# Substitutions in an antibody Fv modelled against an ArnR1-like winged helix-turn-helix protein

The site posed a problem of mixed chemistry: an antibody had to cover leucine, isoleucine and proline side chains while accommodating the acidic and basic residues among them, many on loops. The target was an ArnR1-like winged helix-turn-helix domain-containing protein from Methanobrevibacter.

Target sequence: MDKETIDAISYVQMSKYRMKVLIDLKEGLKIPSIIAESTGIRINHVSRTLKELKEKQLIIVLNPEKTQGRLYQITDLGKEVLKYIK

Starting Fv: VH: QVQLQQSGPRLVRPSQTLSLTCAISGDSVSSSNVFWSWIRQSPSRGLEWLGRTYYASFWYDDYAVSVKSRITVNPDTSRNQFTLQLNSVTPEDTALYYCARTKARPNSPIMYFDYWGQGTLVTVSS VL: QSALTQPASVSGSPGQSITISCTGTSSDIGGYDYVSWYQQHPDKAPKVLLYEVSKRASGVSSRFSGSKSGNTASLTISGLQAEDQADYHCSSTAADKGLVFGGGTKLTVL

Backbone model:
Amino acid sequence: MDKETIDAISYVQMSKYRMKVLIDLKEGLKIPSIIAESTGIRINHVSRTLKELKEKQLIIVLNPEKTQGRLYQITDLGKEVLKYIK
Amino acid sequence: QVQLQQSGPRLVRPSQTLSLTCAISGDSVSSSNVFWSWIRQSPSRGLEWLGRTYYASFWYDDYAVSVKSRITVNPDTSRNQFTLQLNSVTPEDTALYYCARTKARPNSPIMYFDYWGQGTLVTVSS
Amino acid sequence: QSALTQPASVSGSPGQSITISCTGTSSDIGGYDYVSWYQQHPDKAPKVLLYEVSKRASGVSSRFSGSKSGNTASLTISGLQAEDQADYHCSSTAADKGLVFGGGTKLTVL
């Protein structure tokens, strides 16, 4: 397991929001309002959490040209991290 | 192997609705991570993306501004196909129409059309 | 009046290298790294050659390469062969427009 994966595991484990949002996106790609509904997290916290996860390459945006209705998807790194945090 | 098979009328009168169907084999219209598009090609405009439909917990669509007031793209899960409806056509809508797929990958957004239908030449004329 | 500008035609001799340009704006080619190139032979649907500026699609020869600088993307075909004679189209993600295409370039191999 490389350094990037170890650092990402720690980064996700330090925040319940990061854990919940990353786990939620394991089910498939979603827009922020659906993530908020399925996680019970307020939309402004979801948006911040998505930015944090994206900066660590744990998720990506599939339609980056849109200002609203962006689709978020878990990356292979994000899936790998989930194996170690449950 | 994914195949896209198009069908529909090749002659449409001005002011009528152009309707085309794209039947999918080797994939599902409701697959996650894929986008189903219509694209047309004419000598004067080249290739022109018209719109798409896709499934991500719900059905969504996006349409090009140039046709947004006249276009509908509909999935049909029971027949594993999607359709184009373009209302109020004029001779400027005469083109070779293609359906096409975009498949997103987990690590990067892949925004290209990997499978295309065979093309349908639609003439709008009185 | 395509959103992206390509030369109408380009020609080259077998074995040479040629480059096809595709120029847009900061709202498309300049703003995203999602440029694709398609090859289209007569009476055929387009076939993807490159995506994400420079990545080759499966089965595409390394003779095809891509780059971009500022608002201009380039497709380079090295070791030109007769079967490369075709139309070539670029595309890009465009802010609030979805996907836009160039006008196409007819490549003739002499």
């Amino acid at each position: 397991m490389d350094k990037e994966t170890i650092d990402a595991i720690s980064y996700v484990q330090m925040s319940k929001y990061r854990m919940k949002v990353l786990i939620d996106l394991k089910e498939g790609l979603k827009i922020p309002s659906i993530i908020a509904e399925s996680t019970g997290i307020r939309i402004n916290h979801v948006s911040r959490t998505l930015k944090e996860l994206k900066e660590k390459q744990l998720i990506i945006v599939l339609n980056p040209e849109k200002t609203q209705g962006r689709l978020y998807q878990i990356t292979d790194l994000g899936k790998e991290v989930l194996k170690y945090i449950k | 192997q994914v195949q896209l098979q198009q069908s529909g009328p090749r002659l449409v009168r001005p002011s009528q609705t152009l309707s085309l169907t794209c039947a999918i084999s080797g994939d599902s219209v409701s697959s996650s991570n894929v986008f189903w598009s219509w694209i047309r090609q004419s000598p004067s405009r080249g290739l022109e993306w018209l719109g798409r439909t896709y499934y991500a917990s719900f059905w969504y669509d996006d349409y090009a501004v140039s046709v947004k007031s006249r276009i509908t793209v509909n999935p049909d899960t029971s027949r594993n196909q999607f359709t184009l409806q373009l209302n109020s056509v004029t001779p400027e809508d005469t083109a070779l129409y293609y359906c096409a797929r975009t498949k997103a990958r987990p690590n990067s957004p892949i925004m290209y059309f990997d499978y295309w239908g065979q093309g349908t030449l639609v003439t709008v004329s009185s | 009046q395509s959103a992206l500008t390509q030369p109408a035609s380009v020609s080259g001799s077998p074995g040479q290298s040629i480059t096809i340009s595709c120029t847009g704006t900061s709202s498309d080619i300049g703003g995203y790294d999602y440029v694709s190139w398609y090859q289209q032979h007569p009476d055929k649907a387009p076939k993807v050659l490159l995506y994400e500026v420079s990545k080759r699609a499966s089965g595409v020869s390394s003779r095809f390469s891509g780059s971009k600088s500022g608002n201009t993307a380039s497709l380079t075909i090295s070791g030109l062969q007769a079967e490369d004679q075709a139309d070539y189209h670029c595309s890009s993600t465009a802010a609030d427009k979805g996907l836009v295409f160039g006008g196409g370039t007819k490549l003739t191999v002499l």

All structures and binding effects described here were computed, not measured. Antibody residues carry HC (heavy chain) or LC (light chain) and are numbered sequentially along each chain; unprefixed residues belong to the target. Each trial was compared with the template, the best design so far, initially the starting Fv.

## Trial 1: HC p.Arg52Tyr/HC p.Arg105Glu/LC p.Asp96Glu

Predicted affinity fell with HC p.Arg52Tyr/HC p.Arg105Glu/LC p.Asp96Glu. In the template, HC Arg52 formed a salt bridge with Glu65, HC Arg105 grazed Gln73, and LC Asp96 shared a backbone hydrogen bond with Glu65. The variant could not be placed reliably. Losing the salt bridge may have contributed, but no substitution was isolated.

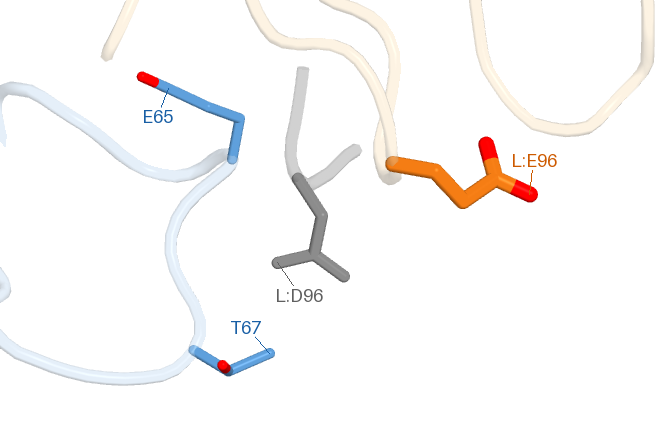
LC p.Asp96Glu is overlaid on the template pose near Glu65 and Thr67, with the old side chain gray, the new one orange and target residues blue. The close-ups each come from a single predicted structure, whose polar contacts are dashed; some don't hold up in repeat predictions, and the text doesn't count them.

## Trial 2: HC p.Ser32Asn

HC p.Ser32Asn left predicted affinity about the same and was not retained. Serine and asparagine both only brushed Leu29, suggesting that this CDR-H1 position was too peripheral for a modest polar exchange to matter alone.

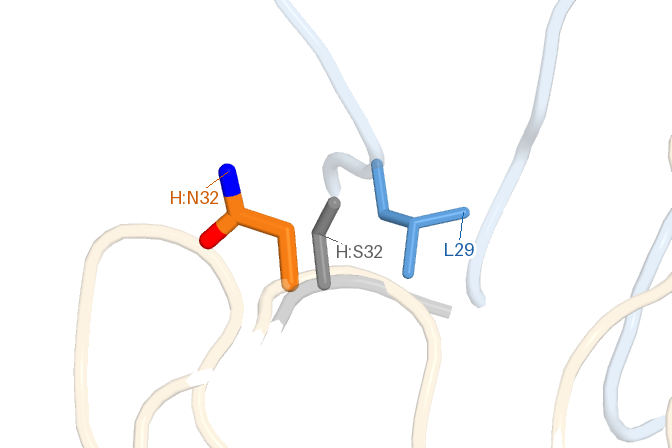
HC p.Ser32Asn is shown beside Leu29.

## Trial 3: LC p.Thr93Tyr

With LC p.Thr93Tyr, the Fv was less likely to bind, by the model. The CDR-L3 threonine had rested against Glu65, whereas the variant had no dependable binding geometry. An aromatic ring was probably too large for this space.

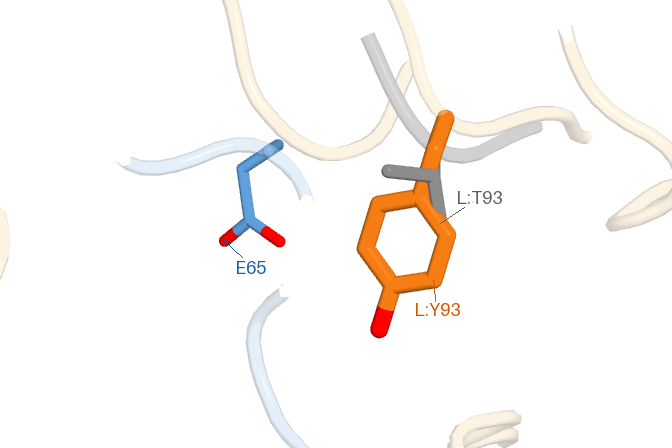
LC p.Thr93Tyr is shown beside Glu65.

## Trial 4: LC p.Ala94Leu

LC p.Ala94Leu was expected to hurt binding. This CDR-L3 alanine had scarcely reached Glu65, and the variant's placement was uncertain. So marginal a contact did not explain the loss, although leucine might have crowded its own loop.

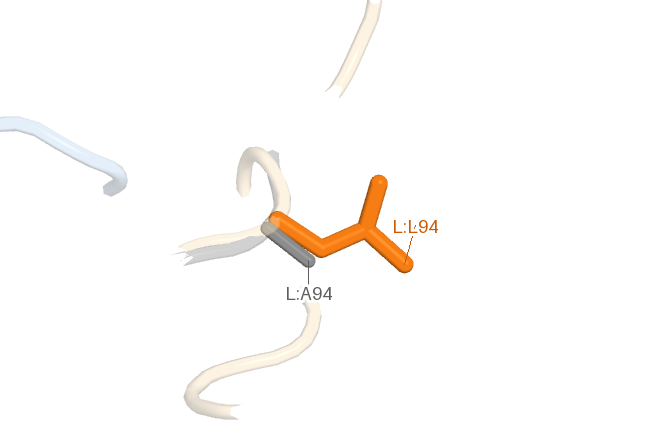
LC p.Ala94Leu is shown with no target residue close enough to draw.

## Trial 5: LC p.Tyr32Val

LC p.Tyr32Val lowered predicted affinity. The CDR-L1 tyrosine had lain against both Pro64 and Glu65, and no reliable complex emerged with valine. Aromatic rings stack well on proline, and a short, branched side chain probably could not span both residues.

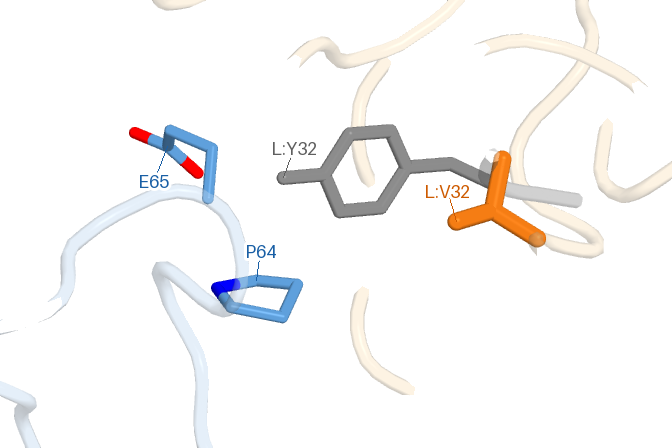
LC p.Tyr32Val is shown with Pro64 and Glu65.

## Trial 6: HC p.Asn107His

By the model, HC p.Asn107His made binding less likely. The CDR-H3 asparagine had nestled against Asp76, hydrogen bonding to its backbone and side chain. The variant's orientation was unresolved. An amide can donate and accept hydrogen bonds in a compact geometry that the larger imidazole may not have reproduced.

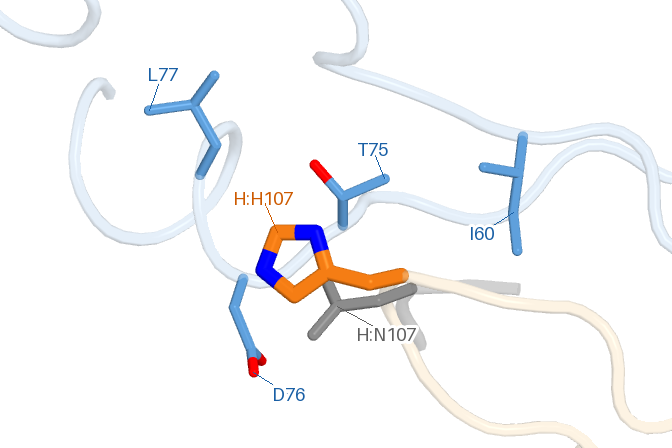
HC p.Asn107His is shown with Ile60, Thr75, Asp76 and Leu77.

## Trial 7: HC p.Ala104Met

Predicted affinity dropped after HC p.Ala104Met. The CDR-H3 alanine had sat against Leu62, and the variant gave no trustworthy arrangement. Although methionine suits a leucine partner chemically, the methyl group may already have filled the available room.

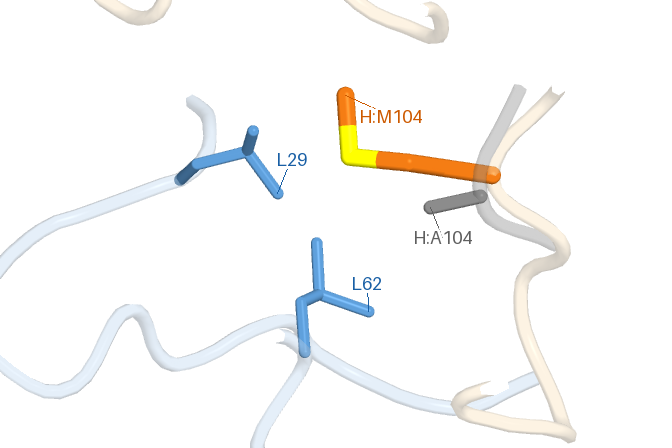
HC p.Ala104Met is shown with Leu29 and Leu62.

## Trial 8: HC p.Pro106His

HC p.Pro106His was expected neither to help nor to hurt, so the template stood. Where the CDR-H3 proline had only skimmed Asp76, histidine pressed against it and formed a hydrogen bond. HC Asp62 also gained packing with Lys66, while HC Asn33 lost its packing with Leu29. The cost of desolvating polar groups may have offset the new bond.

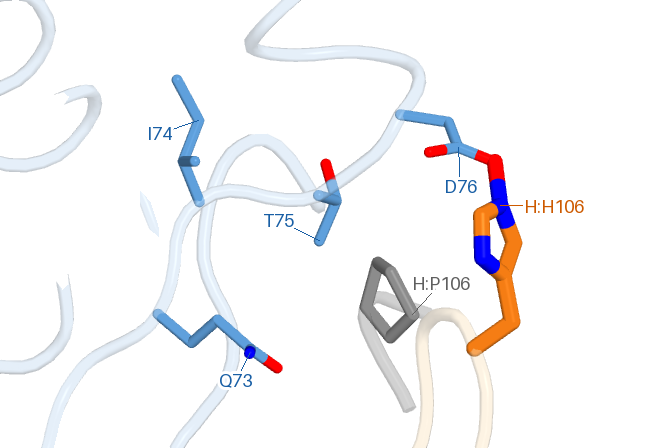
HC p.Pro106His is shown with Gln73, Ile74, Thr75 and Asp76.

## Trial 9: HC p.Tyr54Phe/HC p.Asn107His/LC p.Asp96Ser

The combination HC p.Tyr54Phe/HC p.Asn107His/LC p.Asp96Ser reduced predicted affinity. HC Tyr54 had covered Leu71, HC Asn107 had hydrogen bonded to Asp76, and the LC Asp96 backbone had bonded to that of Glu65. New contacts could not be assigned confidently. The histidine had been unfavorable alone and might have accounted for the decline, leaving the other two effects unknown.

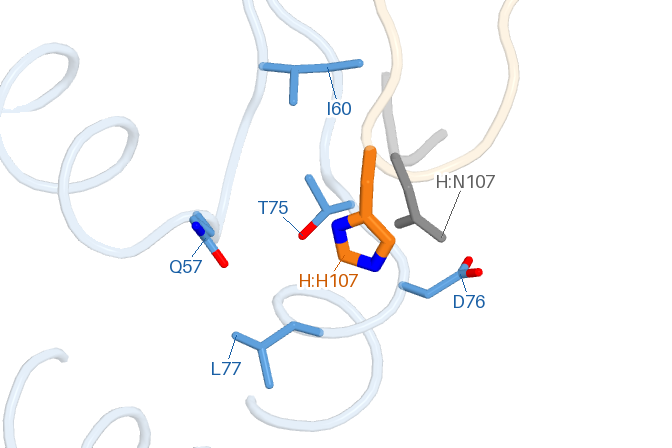
HC p.Asn107His is shown with Gln57, Ile60, Thr75, Asp76 and Leu77.

## Trial 10: LC p.Tyr34Leu

Predicted affinity rose with LC p.Tyr34Leu, and this variant became the template. Leucine preserved the CDR-L1 contact with Pro64, perhaps fitting the nonpolar ring more comfortably than tyrosine. Elsewhere, Gln73 exchanged its hydrogen bond with HC Asn33 for one with the HC Arg105 backbone, so the benefit may not have been purely local.

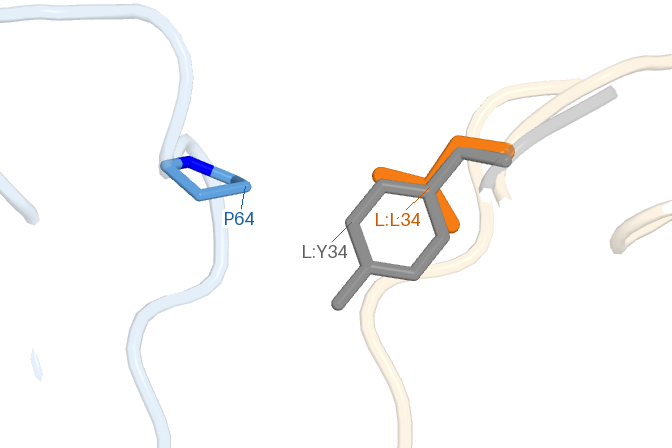
LC p.Tyr34Leu is shown beside Pro64.

## Trial 11: HC p.Pro109Trp

HC p.Pro109Trp left the Fv far less likely to bind, by the model. The CDR-H3 proline had packed against Leu62, and the variant found no convincing placement. Tryptophan added bulk and removed a backbone constraint, either of which could have disrupted the fit.

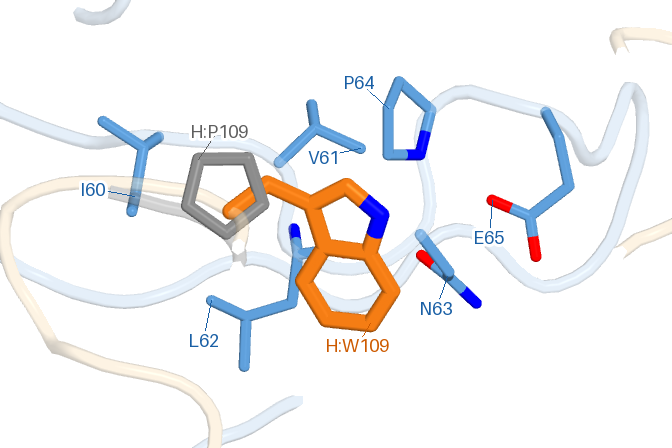
HC p.Pro109Trp is overlaid on the template pose beside Ile60 through Glu65.

## Trial 12: HC p.Ser57Asn/HC p.Tyr60Asp/HC p.Arg105Gly

Predicted affinity held roughly steady with HC p.Ser57Asn/HC p.Tyr60Asp/HC p.Arg105Gly, which was not carried forward. HC Asn57 kept faint contacts with Leu29 and Lys30 and added one with Ile34. HC Asp60 lost the tyrosine's packing against Ile31, while HC Gly105 retained the backbone bond to Gln73, which needed no side chain. New packing of HC Phe58 against Ile31 and HC Pro106 against Asp76 may have compensated.

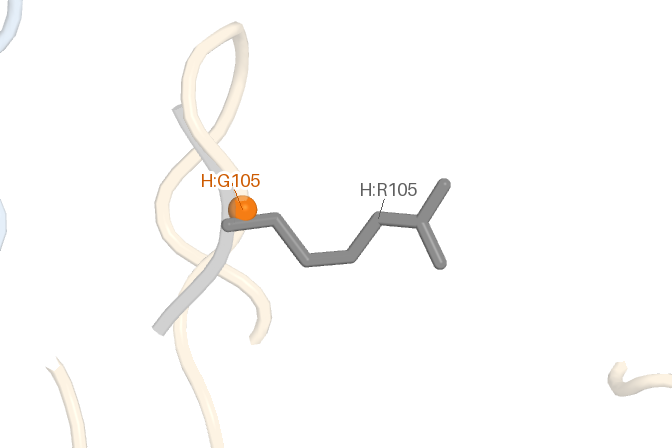
HC p.Arg105Gly is shown with no target residue near enough to draw.

## Trial 13: HC p.Ser57Pro

With HC p.Ser57Pro, binding was about as likely as before, by the model, and the template was kept. The CDR-H2 serine had grazed Leu29 and Lys30, whereas proline grazed Leu29 and Ile34. The hydroxyl apparently contributed little.

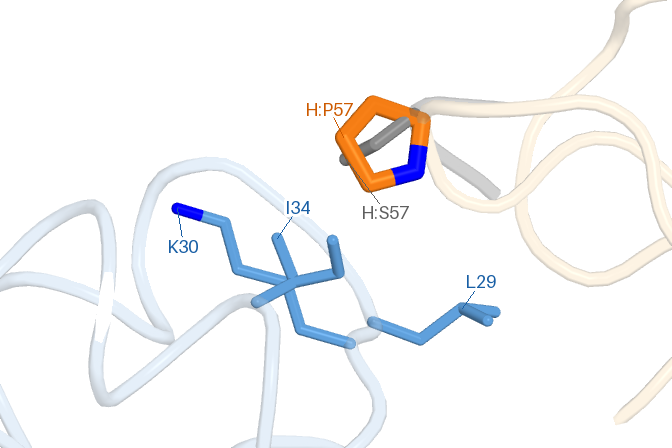
HC p.Ser57Pro is shown with Leu29, Lys30 and Ile34.

## Trial 14: HC p.Ser57Arg

HC p.Ser57Arg was expected to hurt binding severely. Unlike the lightly engaged serine, arginine formed a salt bridge with Glu27, but it also pressed against the positively charged Lys30. Elsewhere, HC Asp62 approached the like-charged Glu65, HC Arg105 lost its bond to Gln73, and LC Tyr32 lost its packing with Glu65. Repulsion and lost contacts probably outweighed the new ion pair.

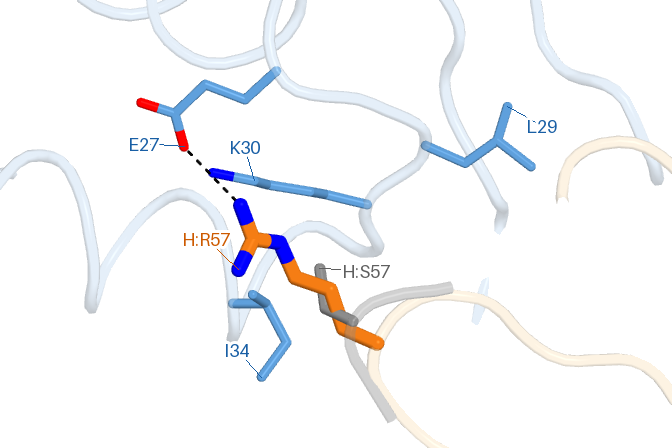
HC p.Ser57Arg is shown with Glu27, Leu29, Lys30 and Ile34.

## Trial 15: HC p.Ala56Asp

After HC p.Ala56Asp, predicted affinity fell sharply. The CDR-H2 alanine had abutted Leu29, and the variant could not be positioned with confidence. A carboxylate there would probably have shed water without gaining a polar partner from the leucine side chain.

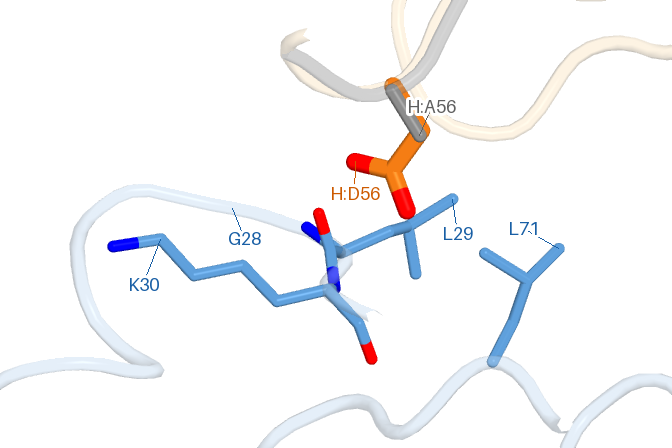
HC p.Ala56Asp is overlaid on the template pose with Gly28, Leu29, Lys30 and Leu71.

## Trial 16: LC p.Ala95Lys

LC p.Ala95Lys was expected to help binding and entered the template. The CDR-L3 alanine had only brushed Glu65, and lysine made similarly light contact with Glu65 and Thr67. HC Pro109 gained packing against Ile60. Longer-range attraction to Glu65 was plausible, but no salt bridge appeared, and the local contacts did not clearly explain the gain.

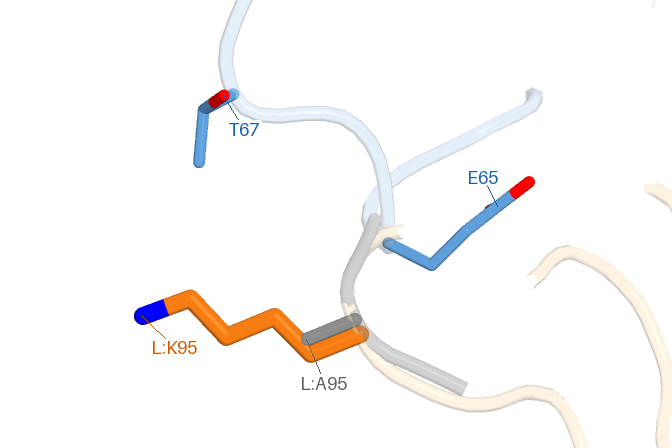
LC p.Ala95Lys is shown with Glu65 and Thr67.

## Trial 17: HC p.Ser32Asn/HC p.Phe58Trp/LC p.Thr93Val

The HC p.Ser32Asn/HC p.Phe58Trp/LC p.Thr93Val variant was more likely to bind, by the model, and became the template. HC Asn32 skimmed Glu27, Gly28 and Leu29, where serine had made no persistent contact. HC Trp58 gave up the phenylalanine's packing against Ile34 without finding a stable partner. LC Val93, similar in shape to threonine, stayed against Glu65. LC Asp96 gained packing with Thr67, and HC Pro109 lost it with Ile60. No single substitution could be credited, although the asparagine alone had been neutral on an earlier template.

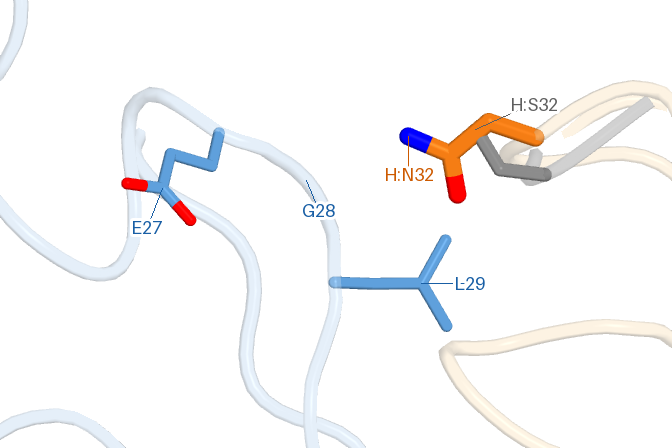
HC p.Ser32Asn is shown with Glu27, Gly28 and Leu29.

## Trial 18: HC p.Ala56Ser

HC p.Ala56Ser lowered predicted affinity and was not retained. Alanine's packing against Leu29 gave way to a hydrogen bond with that residue's backbone, and HC Asp62 lost its packing with Lys66. Together with the aspartate result, this suggested that nonpolar contact was worth more here than a polar bond.

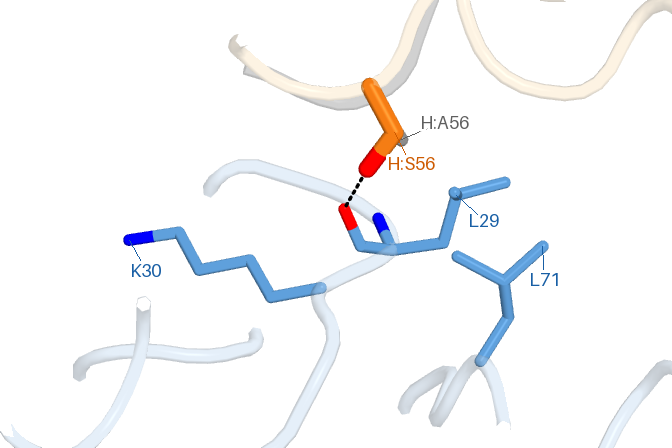
HC p.Ala56Ser is shown with Leu29, Lys30 and Leu71.

## Final design: HC p.Ser32Asn/HC p.Phe58Trp/LC p.Tyr34Leu/LC p.Thr93Val/LC p.Ala95Lys

The best design combined the substitutions of trials 10, 16 and 17. By the model, it was far more likely to bind than the starting Fv, and its interface was predicted with moderate confidence.

Final Fv: VH: QVQLQQSGPRLVRPSQTLSLTCAISGDSVSSNNVFWSWIRQSPSRGLEWLGRTYYASWWYDDYAVSVKSRITVNPDTSRNQFTLQLNSVTPEDTALYYCARTKARPNSPIMYFDYWGQGTLVTVSS VL: QSALTQPASVSGSPGQSITISCTGTSSDIGGYDLVSWYQQHPDKAPKVLLYEVSKRASGVSSRFSGSKSGNTASLTISGLQAEDQADYHCSSVAKDKGLVFGGGTKLTVL

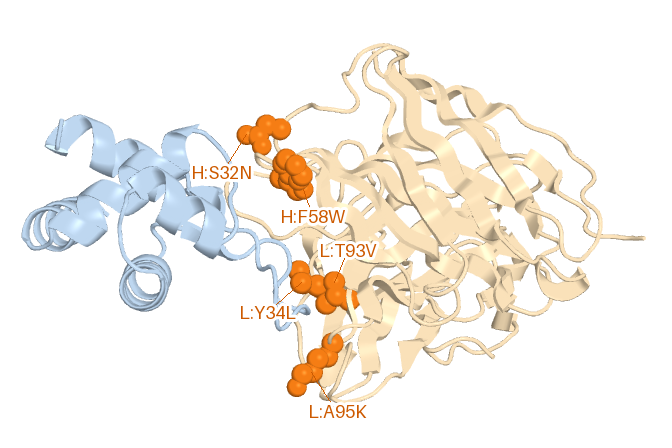
The final complex is shown with the target pale blue, the Fv pale orange and side chains that differ from the start as orange spheres.

On the target's leucines, the predictions favored compact nonpolar side chains: HC Ala56 against Leu29, and HC Ala104 and HC Pro109 against Leu62. The aromatic HC Phe35 and HC Tyr54 covered Leu71, although neither was varied alone. Around Pro64 and Glu65, the preferred set was an aromatic LC Tyr32, an aliphatic LC Leu34 and a small, branched LC Val93, with LC Lys95 nearby.

The modelled polar anchors were the HC Asn107 amide at Asp76, the framework HC Asp62 salt bridge with Lys66, the HC Arg105 backbone at Gln73, and LC Asp96 at Glu65 and Thr67.

The predictions disfavored added bulk at HC 104, HC 109, LC 93 and LC 94, polar groups at HC 56, valine at LC 32 and histidine at HC 107. They also disfavored arginine at HC 57, where a new salt bridge came with a like charge close to Lys30.